Client: What is the target?

Consultant: A calcineurin-like phosphoesterase domain-containing protein from an Actinomycetes bacterium, possibly just one domain of it. The binder is a 93-residue minibinder.

Client: These are my sequences.

Target: MYAWLLADLAAHPNRRYRCTLAFWHHPRFSFSTGSGATSAVAPLWRALYRARADVVLNGHSHNYQRWRPMDPAGRLDRERGLRQFIVGTGGVSHYALQGGPWPSTLAAAQDDAFGVLELSLGPRGYTWRWVGVPGEPRFSDVKRHAVACH

Starting binder: MYVGLLASDGSLDVFDEDRPNPARLFDIDPETRRLAEALARAFGGELVDVYRDDDDDRVVVVARARDGGAILISVRTAEIRRLAEELLRRAAR

This is the structural model for those sequences.
């Protein structure tokens, strides 16, 4: 199923000196209403975590979410956790964020504005910047100084 | 489902469950590719590749930054067209 990916990650463990971002459709964790997250990608998270990857980018949920670094069980892990971004696409409907208090691992989210997420990976780490489409509601999420990679 | 791996040195591997091809897996129409190239340049990079999400109208634009790093831009397909039109309007002024 993910045989080629698992083999690649096994062949290149400890990518500590390079930043690694993985991207695919369904998120492992999501604060969207409805079924926005799946445990089916848990093996992928475990492999990426073992390989010391840095960032996960997903879609599916029709909103923007940035999660704090997490281990494969979704527990806060500032030292080696994966930082998950959800930049969802909308077909014809919006998926609202859940009501109530945010989990401590959710760092930023909005379900109002369309825009793009720029992720920049460099030798000293990575940065991100939300860039709103003109005419959309205001929203800002920016990390100007590089976060060190694992 | 496909999974992409992007490293800070700009190396990109893409894995499809049905096709073990580490290079490129997507057939993107020429108009979308041109828009992705324009977006990459607008964010200070040069287009490396572009991918369409299997389940919806989103694309992921991968670019190499001038400092040798990598830039990833995630955008809805409808928004990429609107942004490209805005870039053209700004260039015409």
């Amino acid at each position: 199923m993910y045989a080629w990916l698992l083999a690649d990650l096994a062949a290149h463990p400890n990518r500590r000196y390079r930043c690694t971002l993985a991207f695919w459709h369904h998120p492992r964790f999501s604060f969207s209403t409805g079924s926005g997250a799946t445990s089916a990608v848990a093996p992928l998270w475990r492999a990426l975590y073992r390989a010391r990857a840095d960032v996960v980018l997903n879609g599916h949920s029709h909103n923007y979410q940035r999660w704090r670094p997490m281990d494969p069980a979704g527990r806060l892990d500032r030292e080696r956790g994966l930082r998950q971004f959800i930049v969802g696409t909308g077909g014809v409907s919006h998926y609202a964020l859940q009501g109530g208090p945010w989990p401590s691992t959710l760092a930023a989210a909005q379900d109002d504005a369309f825009g793009v997420l720029e992720l920049s990976l460099g030798p000293r780490g990575y940065t991100w910047r939300w860039v709103g489409v003109p005419g959309e509601p205001r929203f800002s999420d920016v990390k100007r100084h590089a976060v060190a990679c694992h | 489902m496909y999974v992409g791996l992007l490293a800070s040195d700009g190396s990109l591997d893409v894995f499809d469950e049905d096709r073990p091809n580490p290079a490129r897996l997507f057939d993107i129409d020429p108009e979308t590719r041109r828009l992705a190239e324009a977006l990459a340049r607008a964010f200070g990079g040069e287009l490396v590749d572009v991918y369409r999400d299997d389940d919806d109208d989103r694309v992921v634009v991968v670019a190499r930054a001038r400092d040798g790093g990598a830039i990833l831009i995630s955008v809805r397909t409808a928004e990429i067209r609107r942004l490209a039109e805005e870039l053209l309007r700004r260039a015409a002024r």

Where is the site?

Consultant: The binder's first and fifth strands pair with target strands around C19 to F23 and L117 to L121. Nearby lie the target's first helix and its loops bearing H25 and T89. All structures and outcomes here are computed predictions, untested by experiment. Each round swaps binder residues in the template, meaning the best design so far.

Client: First come E17K and R58F. E17 touches target M1, and R58 rests on target T89. Which binds more tightly, variant or template?

Consultant: The variant, by prediction, so it becomes the template. The pose shifts, with F58 against target W24, N58 and G59, while K17 only grazes the target. An aromatic ring plausibly suits the tryptophan's neighbourhood, though the swaps aren't separated.

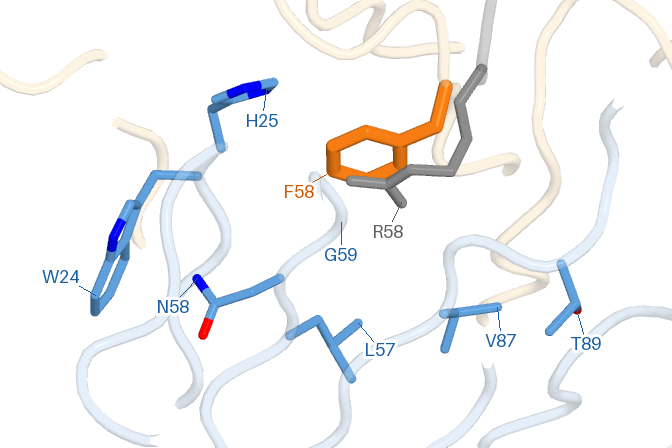
R58F near target W24, N58 and G59, with the old side chain gray, the new one orange and target residues blue. Here and below, any dashes link polar atoms that lie close in one sampled model; some don't hold up in repeat predictions, and the text doesn't count them.

Client: Next are Y2E, A7S and L72A. Y2 pairs with and packs against target F23, A7 touches target Y17, and L72 lies on target L21. Is this bad news for binding?

Consultant: No, the prediction is neutral, and the template stays. The pose moves, and E2 and S7 make little contact. A72 loses the packing but keeps its backbone hydrogen bond to target L119, which may matter more than side-chain size.

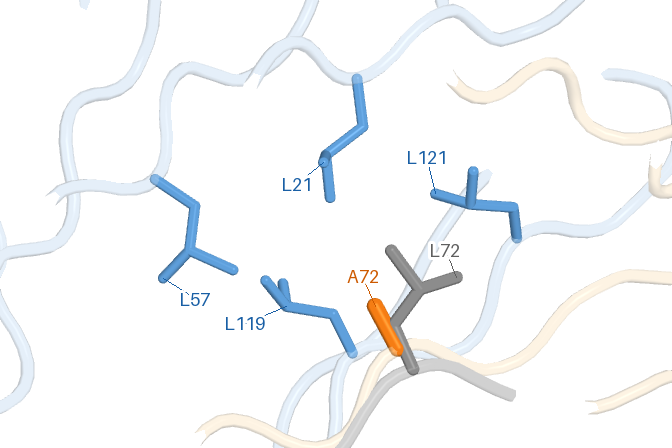
L72A beside target L21, L57, L119 and L121.

Client: Take V60T, I71A and L72R. V60 contacts target F23, I71 skims target E118 to S120, and L72 sits on target L21. True or false: this outperforms the template.

Consultant: False, it is predicted to do far worse, with no reliable placement on the target. Charged arginine on a hydrophobic patch is a plausible cause, but either other swap could contribute.

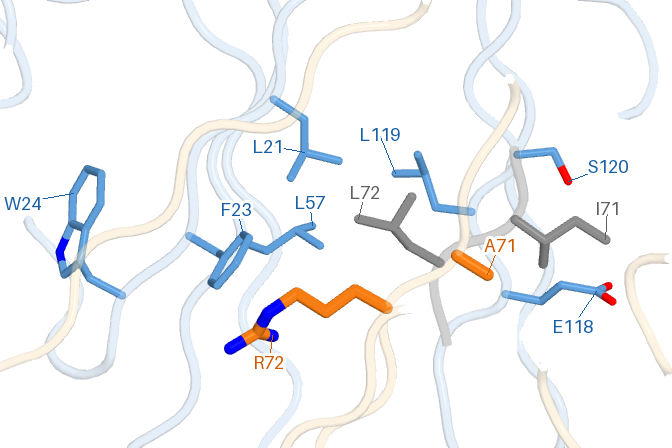
L72R and I71A near target L21, F23 and L119.

Client: What verdict for L6V, A7S and F58V? L6 lies against target C19, L121 and G122, A7 against target Y17, and F58 against target W24, N58 and G59.

Consultant: Unfavourable; predicted binding drops. V6 keeps the backbone bonds but loses target G122, S7 makes only glancing contact, and V58 no longer reaches target W24. The smaller valines probably cover too little surface.

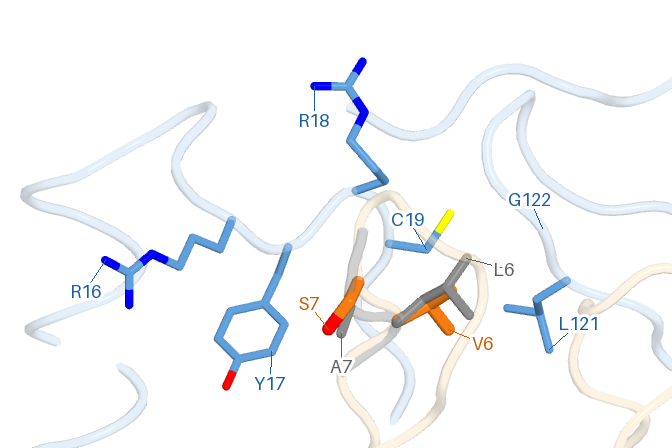
L6V and A7S near target Y17, C19, L121 and G122.

Client: Which way does binding move with V3I and K17M? V3 touches target L5, and K17 brushes target M1 and Y2.

Consultant: Neither way, in the model, so the template stands. I3 adds target A22, and M17 settles on target Y2 and L5. The extra hydrophobic contact brings no evident gain.

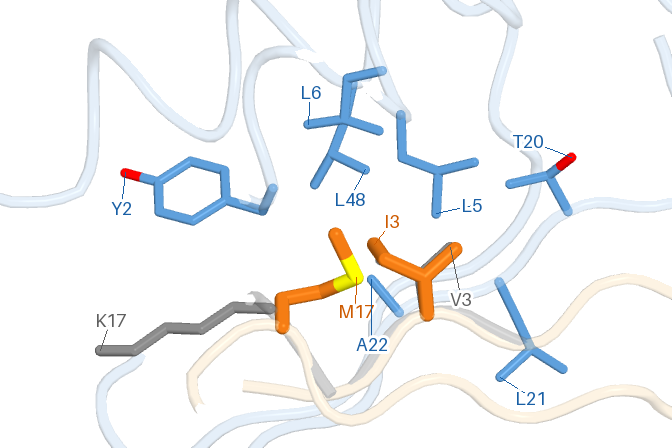
V3I and K17M near target Y2, L5 and A22.

Client: Now Y2I, A7R and K17L. Y2 pairs with target F23, A7 meets target Y17, and K17 has only its faint contacts. Is variant or template tighter?

Consultant: Neither; the predictions look equivalent, and nothing carries forward. In a shifted pose, R7 forms a salt bridge with target D8 and L17 touches target Y2 and L5, while I2 loses its hold on target F23. Gains and losses may cancel.

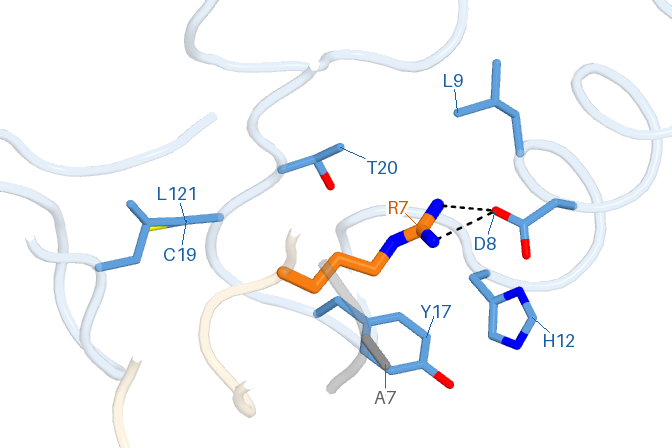
A7R near target D8, H12 and T20, with the old binder laid onto the new pose.

Client: Do L5M, L6Q and L72E hurt? Binder L5 touches target Y17 and T20, L6 covers target C19 and L121, and L72 covers target L21.

Consultant: Yes, predicted binding suffers badly, and the model finds no convincing arrangement. Polar groups replace leucines on both pairing strands, where shedding their water is probably costly. The blame can't be divided.

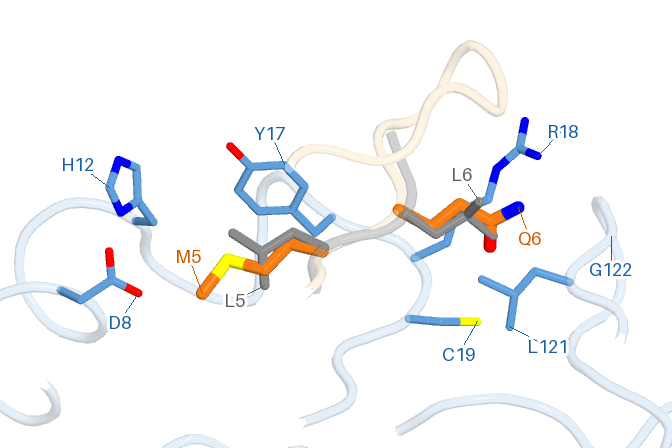
L6Q and L5M near target Y17, C19 and L121.

Client: Consider L5V and S8L. Binder L5 rests on target Y17 and T20, while S8 hardly reaches target R16 and R18. True or false: this beats the template.

Consultant: False, it is expected to underperform. V5 contacts target L9 and T20, and L8 reaches target G122 and P123. Between them, L6 loses its backbone bonds to target R18 and C19, and that disrupted pairing may be the cost.

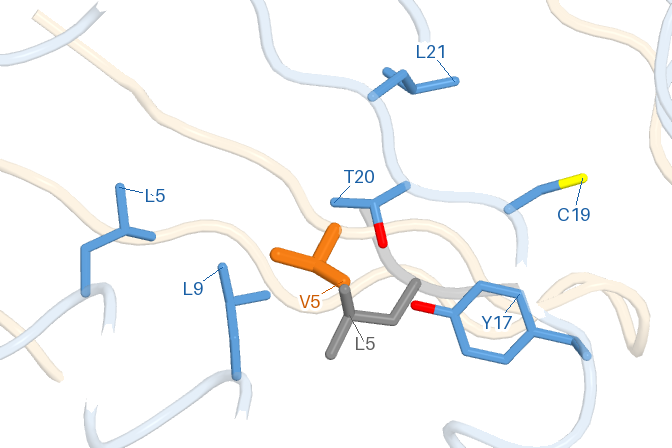
L5V beside target L9, Y17 and T20.

Client: Your verdict on A70L and E86V? A70 has a backbone bond to target L121, and E86 touches target P134.

Consultant: Neutral; computed binding is flat, and the template remains. L70 keeps that bond, which needs no particular side chain, and V86 just skims target V133. Neither original side chain seems essential.

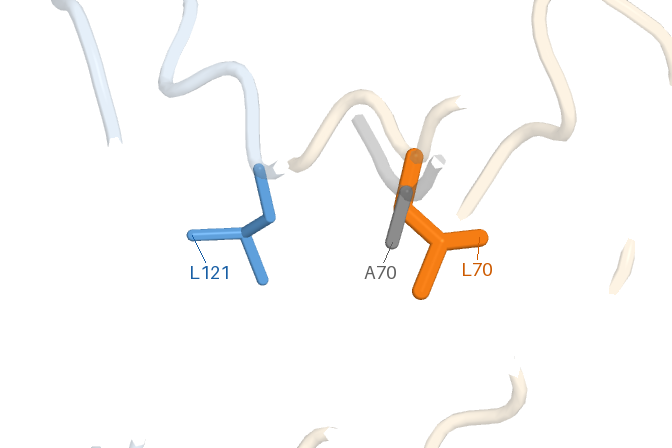
A70L next to target L121.

Client: Which direction for K17R, I71L and R76Q? K17 and I71 touch the target only lightly, while R76 lies along target H62, G88, G90 and G91.

Consultant: No predicted change, so no new template. R17 meets target M1 and L71 meets target S120, while Q76 largely lets go. Either the arginine's packing matters little or the new contacts compensate.

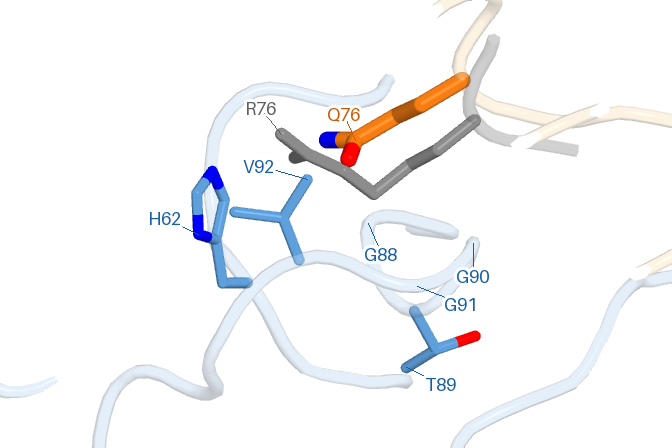
R76Q near target H62, G88 and G90.

Client: Compare I71L plus E79L with the template. I71 grazes target E118 to S120, and E79 touches target G90. Which is tighter?

Consultant: They look equivalent in the prediction, and the template holds. L71 again meets target S120, and L79 adds target G115 and V133. More hydrophobic contact here apparently buys little.

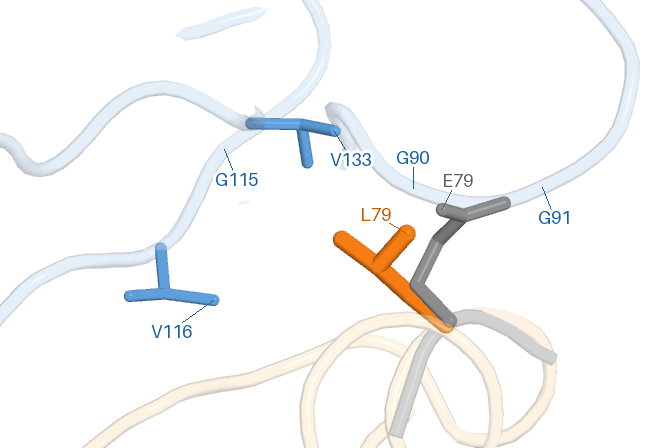
E79L near target G90, G115 and V133.

Client: Are L6E and K17M bad news? L6 bonds to the backbone of target R18 and C19 and packs against target L121; K17 brushes target M1 and Y2.

Consultant: Yes, predicted binding falls sharply. The binder repositions, putting E6 over by target W24 and H25, and M17 has no lasting contact. Since K17M was tolerated earlier, the likelier cause is a charge replacing the packed leucine.

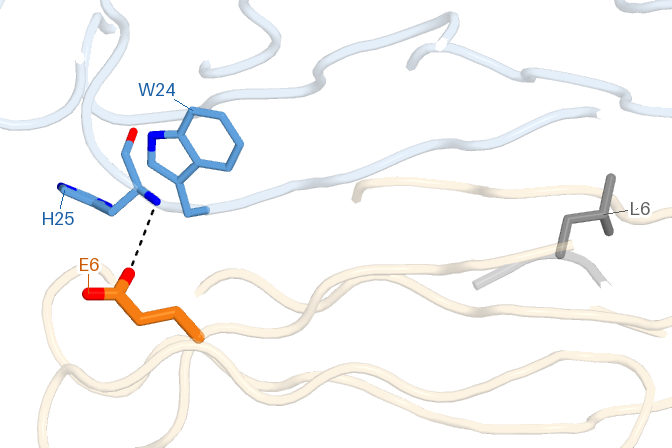
L6E near target W24 and H25, with the old binder laid onto the new pose.

Client: E79Q and L83Y change residues resting on target G90 and V116, respectively. True or false: the variant outperforms the template.

Consultant: False, it is modelled to bind less well. Q79 keeps its contact, and Y83 spreads over target G115, V116 and V133. Farther off, binder Y2 loses its pairing with target F23. The bulkier ring may nudge the binder, though the local contacts don't explain the decline.

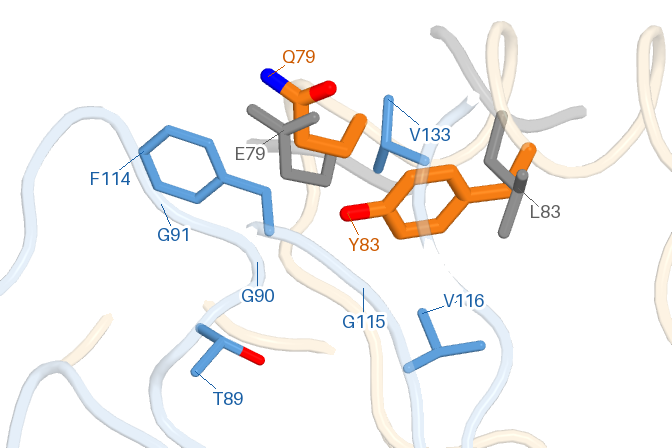
L83Y and E79Q near target G90, V116 and V133.

Client: What verdict for L5N and A70D? Binder L5 contacts target Y17 and T20, and A70 bonds to the backbone of target L121.

Consultant: Unfavourable; expected binding goes down. N5 still touches target Y17 and hydrogen-bonds to target T20, and D70 keeps the backbone bond. Aspartate is a poor strand former, which could matter, but the cause is unresolved.

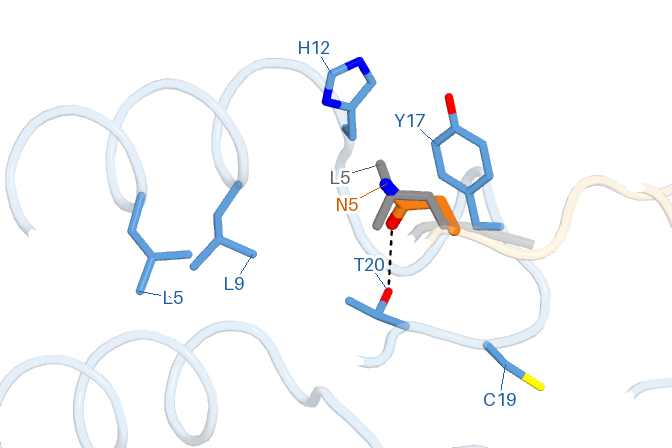
L5N near target Y17 and T20.

Client: Which way with K17F and F43N? K17 is barely engaged, and F43 packs against target E118 and V131.

Consultant: Steeply downward, by prediction. The pose shifts, F17 meets target M1 and L44, and N43 hydrogen-bonds to target E118 but leaves target V131. Position 17 has accepted several side chains, so I suspect the loss of F43, though F17 could also displace the binder.

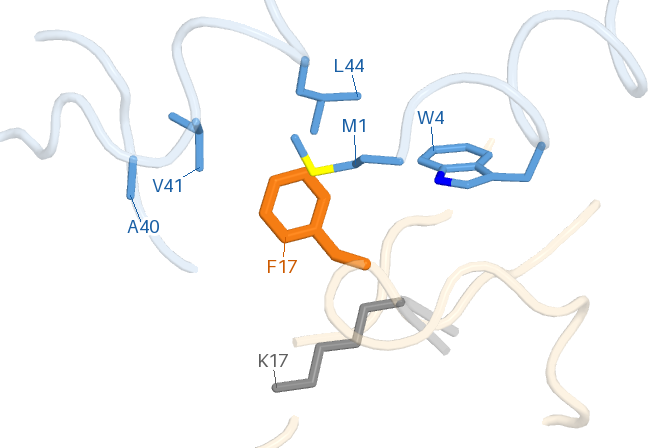
K17F near target M1 and L44, with the old binder laid onto the new pose.

Client: Now L5R, S8P and D55E. Binder L5 touches target Y17 and T20, S8 skims target R16 and R18, and D55 touches target H25. Is variant or template tighter?

Consultant: The variant is predicted tighter and becomes the template. R5 forms a salt bridge with target D8 and lies against target H12 and Y17. P8 makes a backbone hydrogen bond to target R18, and E55 stays on target H25. Arginine seems to offer both length for packing and a complementary charge, and proline may steady the loop, but the credit is shared.

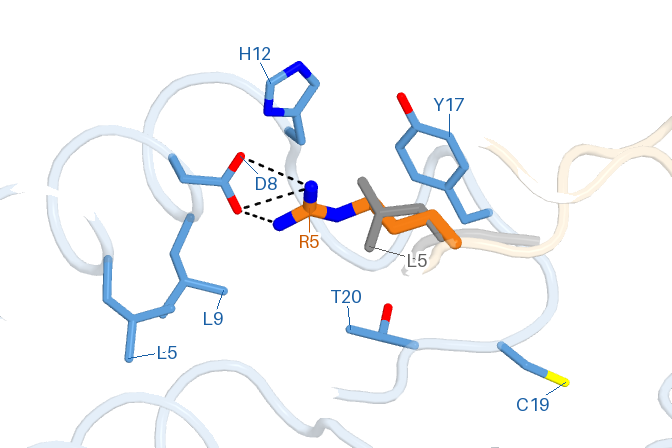
L5R near target D8, H12 and Y17.

Client: Do L6E and F58Q hurt this template? L6 packs against target R18, C19, L121 and G122, and F58 against target W24, N58 and G59.

Consultant: Yes, computed binding suffers. This time E6 stays in place and forms a salt bridge with target R18. Q58 hydrogen-bonds to the backbone of target V87 but loses the ring's contacts. These polar bonds apparently don't repay the lost hydrophobic packing.

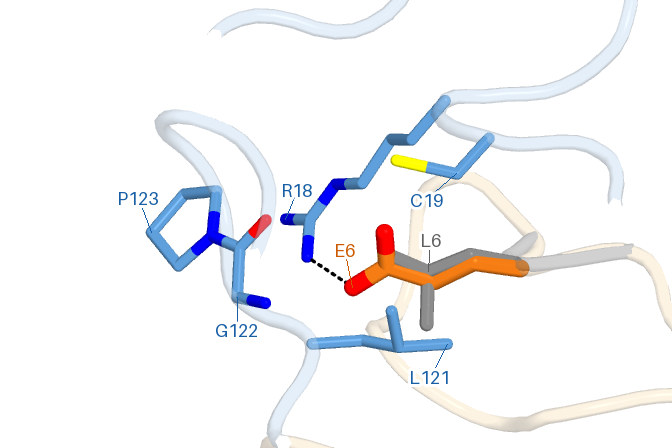
L6E beside target R18, C19, L121 and G122.

Client: Take M1D and A78I. Binder M1 nestles among target M1, W4, L5, W24 and L44, while A78 has no consistent contact. True or false: this beats the template.

Consultant: False, it is predicted to underperform. D1 keeps only target M1, and I78 reaches target G91. A short, charged side chain probably can't replace methionine in that hydrophobic cluster, though the swaps come together.

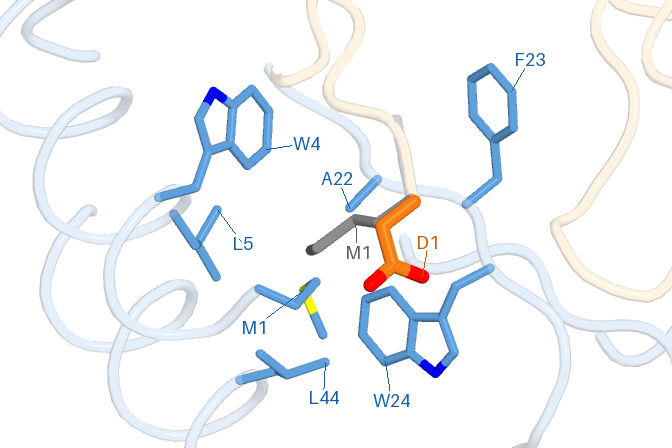
M1D near target W4, L5, W24 and L44.

Client: Which design is best overall?

Consultant: The one carrying L5R, S8P, E17K, D55E and R58F. It has a confidently modelled interface and is predicted to bind better than the start.

Final binder: MYVGRLAPDGSLDVFDKDRPNPARLFDIDPETRRLAEALARAFGGELVDVYRDDEDDFVVVVARARDGGAILISVRTAEIRRLAEELLRRAAR

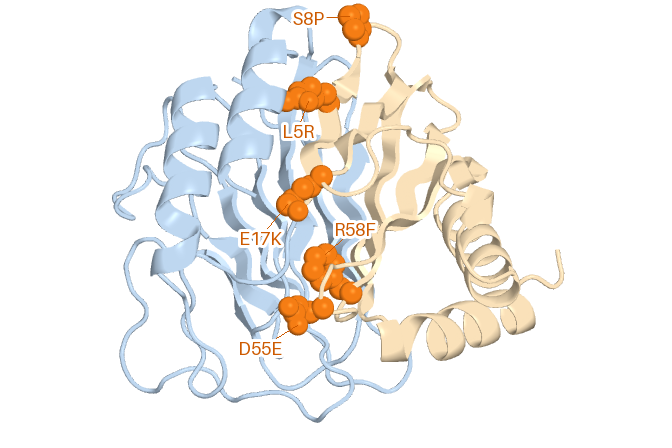
The final complex, with the target pale blue, the binder pale orange and side chains that differ from the start as orange spheres.

Client: What does this target want from a binder?

Consultant: The predictions favor backbone pairing on both sides: binder positions 2, 4 and 6 with target F23, L21, C19 and R18, and binder positions 70, 72 and 74 with target L121, L119 and L117.

Around that, they favor hydrophobic side chains: methionine at binder position 1 in the cluster by target W4 and L44, leucine at 6 against target C19 and L121, and phenylalanines at 43 and 58 against target V131 and W24. Position 72 tolerates leucine or alanine. Arginine at 5, facing target D8, belongs to the preferred design, along with proline at 8 and glutamate at 55.

They lean against charged or polar replacements at binder positions 1, 6, 43 and 72, smaller side chains at 58, and possibly extra bulk at 83, even when new contacts appear. Added hydrophobic contact at 3, 17, 71 or 79 brings no predicted gain. Because the swaps come in groups, each preference remains an inference.